# Designing a minibinder against a regulator of ribonuclease activity homolog

The target is a bacterial regulator of ribonuclease activity homolog.

Target sequence: MENKEISVVEMSERFSKIATATVFDTMEHVGISNTVLDLNIRPIRDDMQIAGAAFTIKGERDCRTGAEAHSKAMEGRDLWGEVYPGCIIIVDPGMAREGGFGFFGEMTSWNFKQRGARGIVIDGGIRDRAGLLKIPDWHVFVRYTTPIESHPRWRINEIQCPVVLTGQLIKQVRINPGDFVVGDADAVMVVPKEASYEILIKAEEMWEREEGSRNGFLSGMSFEEVYKKWGRA

Starting binder: SDDDLDERLRSLLARYRAASSKGSRSMRYFLKQYIKAAREGASKSEGYYDLSLFLYYADKAGLDVDAVAADARALSR

In silico complex, binder last:
Amino acid sequence: MENKEISVVEMSERFSKIATATVFDTMEHVGISNTVLDLNIRPIRDDMQIAGAAFTIKGERDCRTGAEAHSKAMEGRDLWGEVYPGCIIIVDPGMAREGGFGFFGEMTSWNFKQRGARGIVIDGGIRDRAGLLKIPDWHVFVRYTTPIESHPRWRINEIQCPVVLTGQLIKQVRINPGDFVVGDADAVMVVPKEASYEILIKAEEMWEREEGSRNGFLSGMSFEEVYKKWGRA
Amino acid sequence: SDDDLDERLRSLLARYRAASSKGSRSMRYFLKQYIKAAREGASKSEGYYDLSLFLYYADKAGLDVDAVAADARALSR
């Protein structure tokens, strides 16, 4: 196998050009099919497309545990300092998925973006939809938007840990720090880290043929002509 | 051997922990993932992914990125 030293940022940029349906087909070919997140996790604008390595955040509903409980879990951690270029912020809100409040908003999104995050996926809500849409190259996938603030109702309890978000084909999708996440108008899905390079290469090959077919149809080619040129089995 | 690799990993982590007051759990996590992948025979591209994240955090901790990269790659063999 050729030695391929590819950075997270390069992986993110290359995956971002490929539709989730193409990535899904590629993954099914190698026996991985259970990683599509709940289809109710939607982009806040239909043309949003995201790819990046998971930077995971786990929190829980705050049941009067106070600052001391929160500080113990986050002691010695610097959330903002740990964000890295090419990541996607992945939020597991625990038991607060349907809580009706937003876990982050416009100001925190600016901070994540400035530190190199490409966007955010929340199995729950976010604040400031209008403001979020003004942030260039910032992609947001959530269950709902809301004016309701998470503080003091919810707290971040751990970062860069394994998390579990709601899945479509299986109820629970585990996401480890550094797993790859791709998303567009169809869905958000996870590409396991150990398979991510193989999937990228295969998905790019399939995508190139699909682009050829698309351009063929746009130029007036028949289905038979397009299939003969690009659609080999 | 696995015992030799584990000893070298412990020594590397101890050296860099002592050299940096900003050592991060994420930095150590991705280094361990890189070494684990090498011991399990994972592809080098998969391992390089973990290495690049380790080096990002090492740089933020003020470590000499070229030196730690050489050390980490030596541990993967």

All structures and binding effects described here are predicted by computation, not measured in a laboratory.

## The binder's third helix

What does Gln33Asn+Leu53Val+Tyr56Glu do to the starting design, our first reference? Predicted affinity falls. In the reference, Gln33 only grazes target Lys193, but Leu53 rests on target Val8 and Tyr84, while Tyr56 lies against target Tyr84 and Pro85 and hydrogen-bonds to the Val83 backbone. The variant has no reliable pose, perhaps because a smaller side chain and a carboxylate cover this hydrophobic patch poorly.

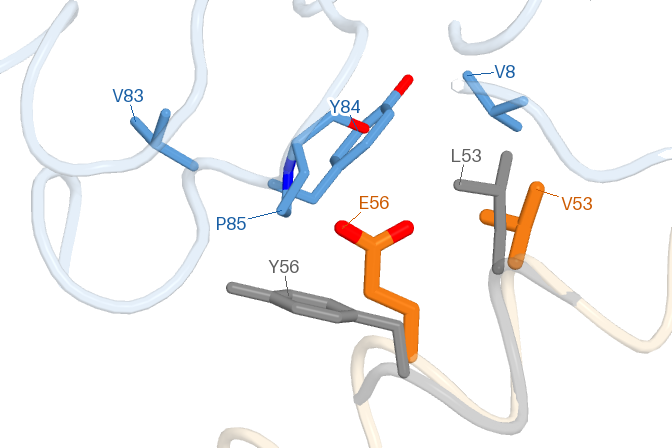
Leu53Val and Tyr56Glu on the earlier pose near Val8, Tyr84 and Pro85, with old side chains gray, new ones orange and target residues blue. Throughout, dashed lines are the polar contacts of just the one model drawn; only those that persist from model to model count as bonds in the text.

How does Gly47Gln+Ser52Glu fare? The modelled interface improves, and this becomes the reference. Ser52 hardly reached target Ser7 and Val8, whereas the longer glutamate packs against both and hydrogen-bonds to the Val8 backbone. Binder Arg73 loses its salt bridge to target Glu5. Position 47 makes no lasting contact either way, though replacing glycine may steady the helix.

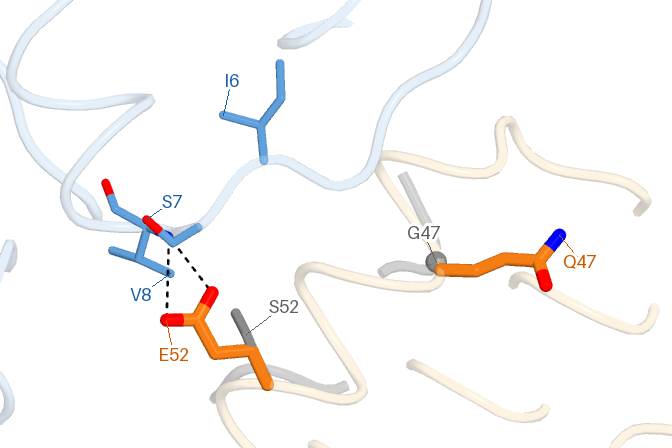
Ser52Glu and Gly47Gln beside target Ile6, Ser7 and Val8.

What follows from Glu46Asp+Leu53Met? Predicted binding is sharply reduced, with no dependable pose. Glu46 lay against target Glu194, and Leu53 against target Val8 and Tyr84. Aspartate is shorter and less suited to a helix, and methionine is more flexible than leucine, so either could contribute.

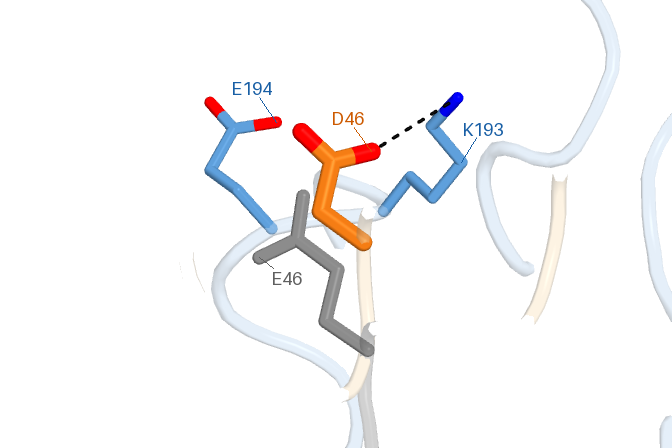
Glu46Asp near target Lys193 and Glu194.

## The second helix and its neighbours

Now, what about Arg25Pro+Ser26His? This variant is predicted to bind far worse. Arg25 hydrogen-bonded to the backbone of target Ala73 and packed on target Arg77 despite their like charges, while Ser26 hydrogen-bonded to target Glu82. No clear pose emerges. Proline cannot reproduce arginine's side-chain bond and may distort the helix, and histidine may crowd the serine's site.

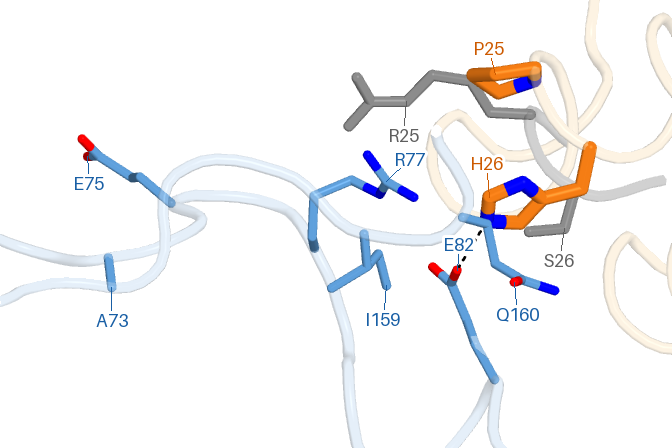
Arg25Pro and Ser26His near target Ala73, Arg77 and Glu82.

And Arg25Lys+Ser26Gln+Leu53Val? Predicted affinity again falls steeply, leaving the pose uncertain. Lysine keeps the charge but lacks arginine's flat guanidinium group, and glutamine may be too long for serine's bond to target Glu82. Valine also offers less to target Val8 and Tyr84, so the causes cannot be separated.

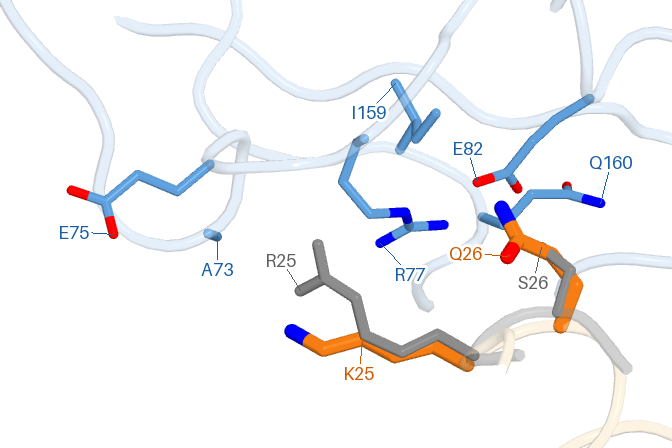
Arg25Lys and Ser26Gln on the earlier pose, near target Ala73, Arg77 and Glu82.

What happens with Tyr48Val+Glu52Trp, in helix 3? The modelled interface deteriorates badly, and no convincing pose remains. Tyr48 covered target Glu5 and Ile6, which valine may not reach. Tryptophan is bulky and has no carboxylate to take over Glu52's bond to the target's Val8 backbone.

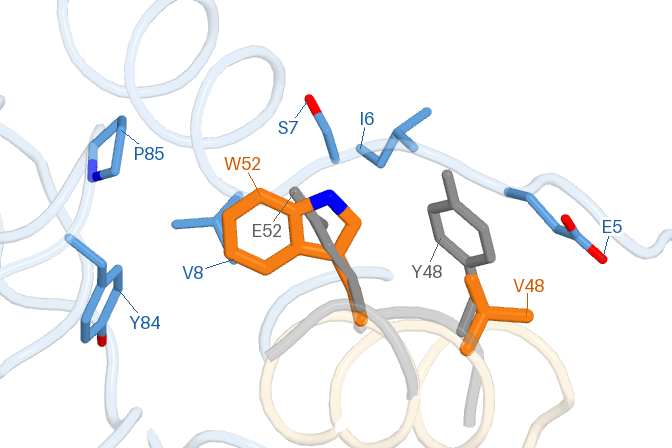
Tyr48Val and Glu52Trp beside target Glu5, Ile6, Ser7 and Val8.

Where does Ser26Lys+Tyr29Val+Tyr48Lys lead? It is expected to reduce affinity greatly, and the binder cannot be placed reliably. The mutations remove Ser26's bond to target Glu82, along with the rings that lay on target Pro177 (Tyr29) and on target Glu5 and Ile6 (Tyr48). Lysines near glutamates look attractive, but charge apparently cannot make up for these losses.

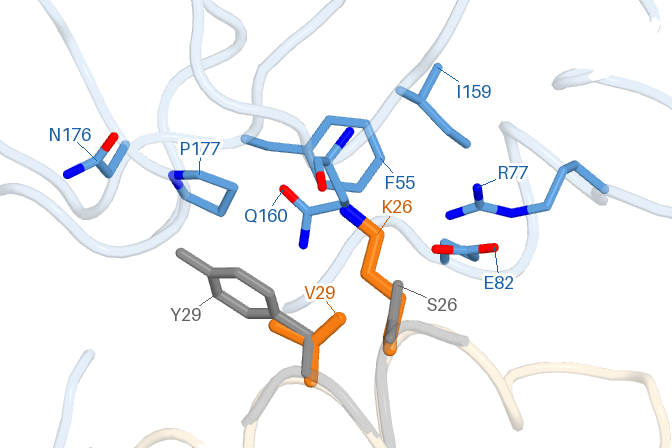
Ser26Lys and Tyr29Val on the earlier pose, near target Glu82 and Pro177.

How about Arg25Lys+Ser43Phe? Predicted binding is much reduced, again without a trustworthy pose. Ser43, in a loop, had no stable target contact, which casts suspicion on losing Arg25's hold on target Ala73 and Arg77. Yet phenylalanine could also disturb that loop.

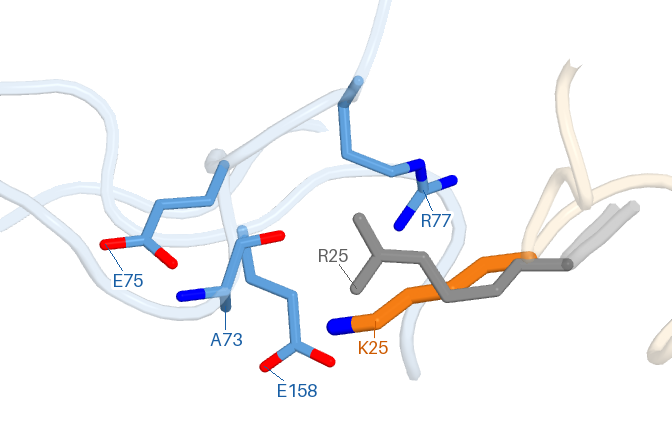
Arg25Lys on the earlier pose, near target Ala73, Glu75 and Arg77.

## Along the length of helix 3

What is the effect of Ser45Gly+Tyr56Phe? Predicted affinity rises, and the pair is carried forward. Phe56 gives up tyrosine's bond to the target's Val83 backbone but packs on Val83, Tyr84 and Pro85, suggesting that the ring matters more than the hydroxyl. Gly45 loses serine's bond to the target's Lys4 backbone and its packing on Tyr197, while the backbone of binder Lys44 gains a bond to target Asn3.

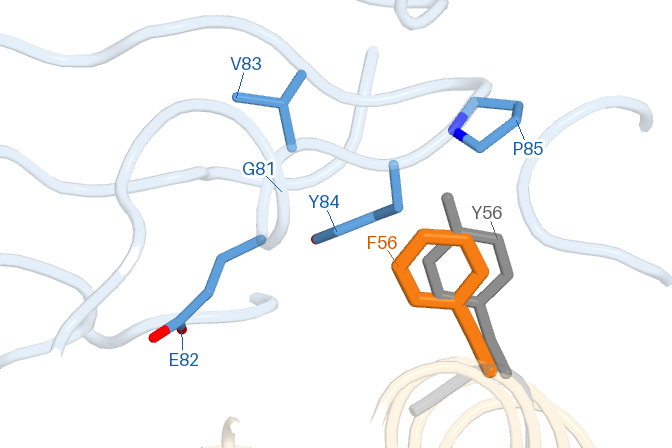
Tyr56Phe beside target Val83, Tyr84 and Pro85.

What does Lys22Ser+Glu46Thr+Leu53Ile bring? It is expected to enhance affinity, and becomes the new reference. Ser22, in a loop, meets target Arg77 and Asp78, where lysine had no steady contact. Glu46 was by now only brushing the target; Thr46 packs on target Glu194 and hydrogen-bonds to the Tyr197 backbone, perhaps helped by shedding a negative charge. Ile53 keeps target Tyr84 but loses Val8, while binder Lys44 and Gly45 engage target Lys4. No single mutation can be credited.

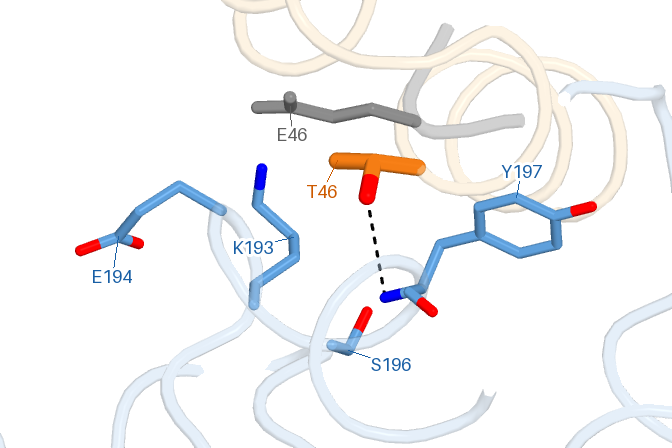
Glu46Thr near target Glu194 and Tyr197.

What comes of Asp50Tyr+Phe56Leu? The design is predicted to bind worse. Tyr50 still packs on target Lys193 but cannot form aspartate's salt bridge, and binder Gln33 and Tyr49 lose their packing on that lysine. Leu56 retains target Tyr84 but not Val83 or Pro85. New packing elsewhere, including Ile53 on target Val8, seems insufficient to compensate.

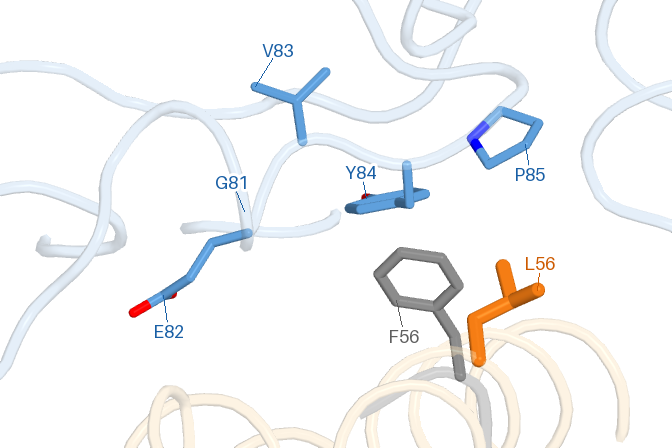
Phe56Leu beside target Val83, Tyr84 and Pro85.

## Where helices 2 and 3 meet the target

How does Arg25Glu+Gln33Tyr+Phe56Leu compare? Predicted affinity falls a long way, and the pose is unresolved. Glutamate might be expected to suit target Arg77, but it cannot donate Arg25's bond to the target's Ala73 backbone. Gln33's hydrogen bond to target Lys193 is also at stake, as is Phe56's broad packing, so this is no clean test of charge reversal.

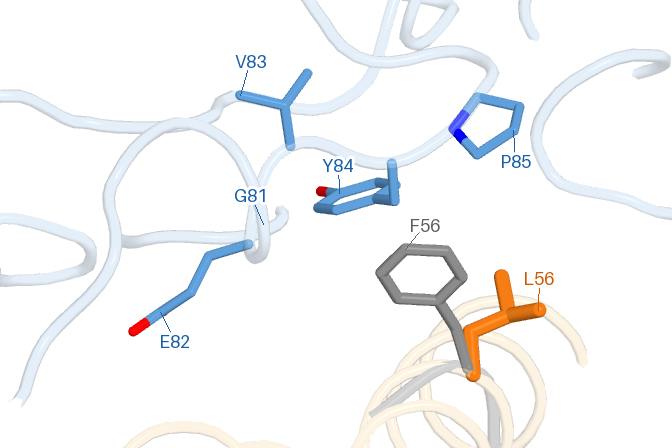
Phe56Leu on the earlier pose, near target Val83, Tyr84 and Pro85.

What should we make of Phe56Val+Tyr57Glu? The modelled interface deteriorates severely, with no credible pose. Valine has less surface for the target's Val83 to Pro85 stretch. Tyr57 packed on target Glu82 and hydrogen-bonded to its backbone and to Gln160; a glutamate there may instead be repelled by Glu82.

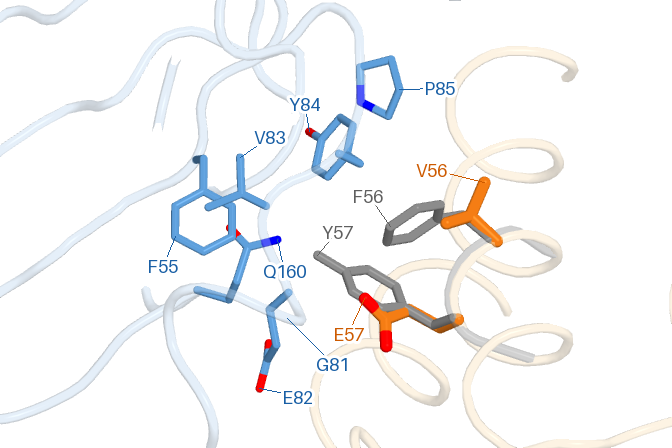
Phe56Val and Tyr57Glu on the earlier pose, near target Glu82, Tyr84 and Gln160.

And Phe30Met+Tyr49Phe+Ile53Thr? This combination is predicted to bind much worse, and its placement is uncertain. Tyr49 sat among target Val8, Met11, Phe180 and Lys193, bonding to Ser196 and the Gly178 backbone through a hydroxyl that phenylalanine lacks. Phe30's ring on target Pro177 and Gly178 also goes, and a polar threonine replaces the isoleucine against target Tyr84.

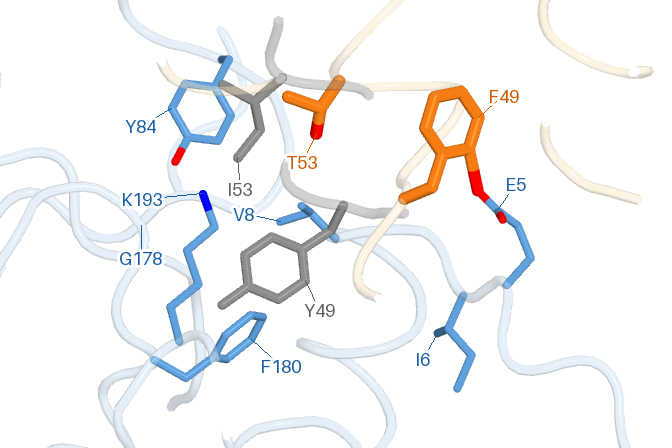
Tyr49Phe and Ile53Thr near target Val8, Tyr84, Gly178 and Phe180.

What does Tyr57Phe+Lys60Tyr do? Predicted binding is greatly reduced. Phe57 packs on target Glu82 and Tyr84 but loses the bonds to the Glu82 backbone and Gln160, while position 60 only skims target Gly81 before and after. Farther away, binder Lys44 releases target Asn3 and Lys4, although Thr46 and Ile53 gain contacts. The missing hydroxyl is a plausible cause, though not an isolated one.

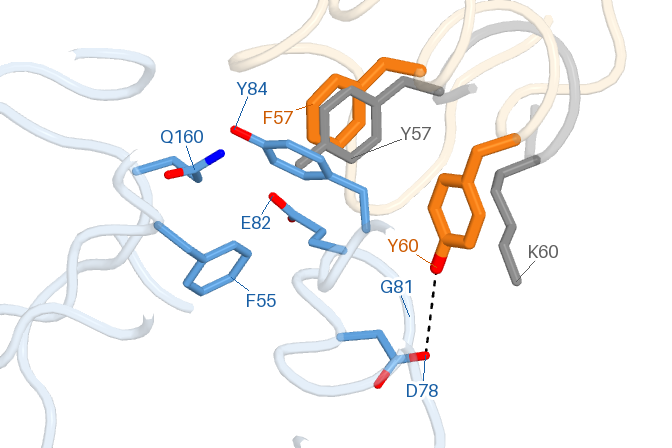
Tyr57Phe and Lys60Tyr near target Gly81, Glu82, Tyr84 and Gln160.

What happens with Gly23Tyr alone? Predicted affinity rises, and the mutation is kept. Glycine scarcely touched target Glu82, whereas tyrosine packs on target Gly81 and Glu82 and hydrogen-bonds to Asp78. Here the gain belongs to one mutation, probably because its ring covers unused surface while its hydroxyl finds a partner.

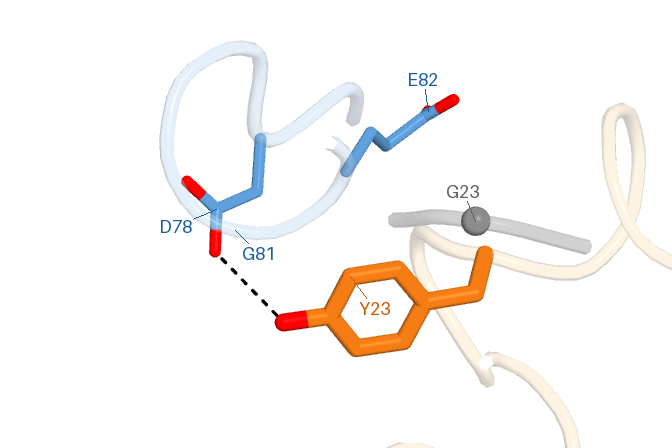
Gly23Tyr beside target Asp78, Gly81 and Glu82.

## The whole interface

The best design carries Lys22Ser+Gly23Tyr+Ser45Gly+Glu46Thr+Gly47Gln+Ser52Glu+Leu53Ile+Tyr56Phe. It is predicted to bind far better than the start, with a confidently modelled interface.

Final binder: SDDDLDERLRSLLARYRAASSSYSRSMRYFLKQYIKAAREGASKGTQYYDLEIFLFYADKAGLDVDAVAADARALSR

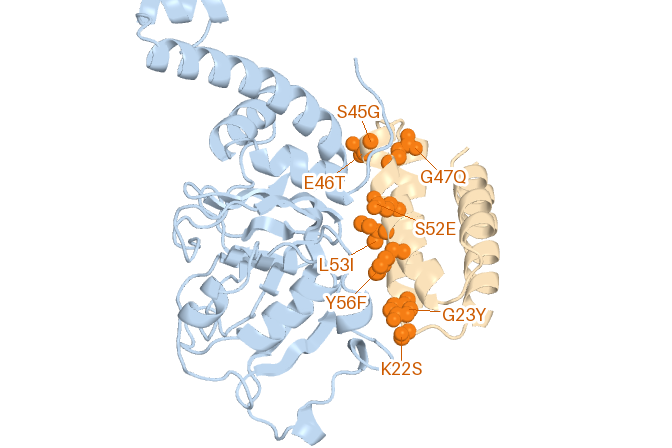
The final complex, with the target pale blue, the binder pale orange and side chains that differ from the start as orange spheres.

So what does this target want? On helix 3, the predictions favor hydrophobic Ile53 and Phe56 against the target's Val83 to Pro85 stretch, and tyrosines at 49 and 57, where both ring and hydroxyl are used. Asp50 pairs with target Lys193, and Thr46 rests on target Glu194. Tyr48, Glu52 and the backbone around Gly45 hold the target's N-terminal segment. On helix 2, they favor Tyr23 by target Asp78, Arg25 reaching the target's backbone, a small polar Ser26 by target Glu82, and rings at 29 and 30 over target Pro177.

They disfavor shrinking these rings, removing bonded hydroxyls at 49 and 57, enlarging Ser26, and trading a fitted side chain for mere charge complementarity. Because most mutations came in groups, these preferences are inferences, and only Tyr23 has a predicted benefit shown on its own.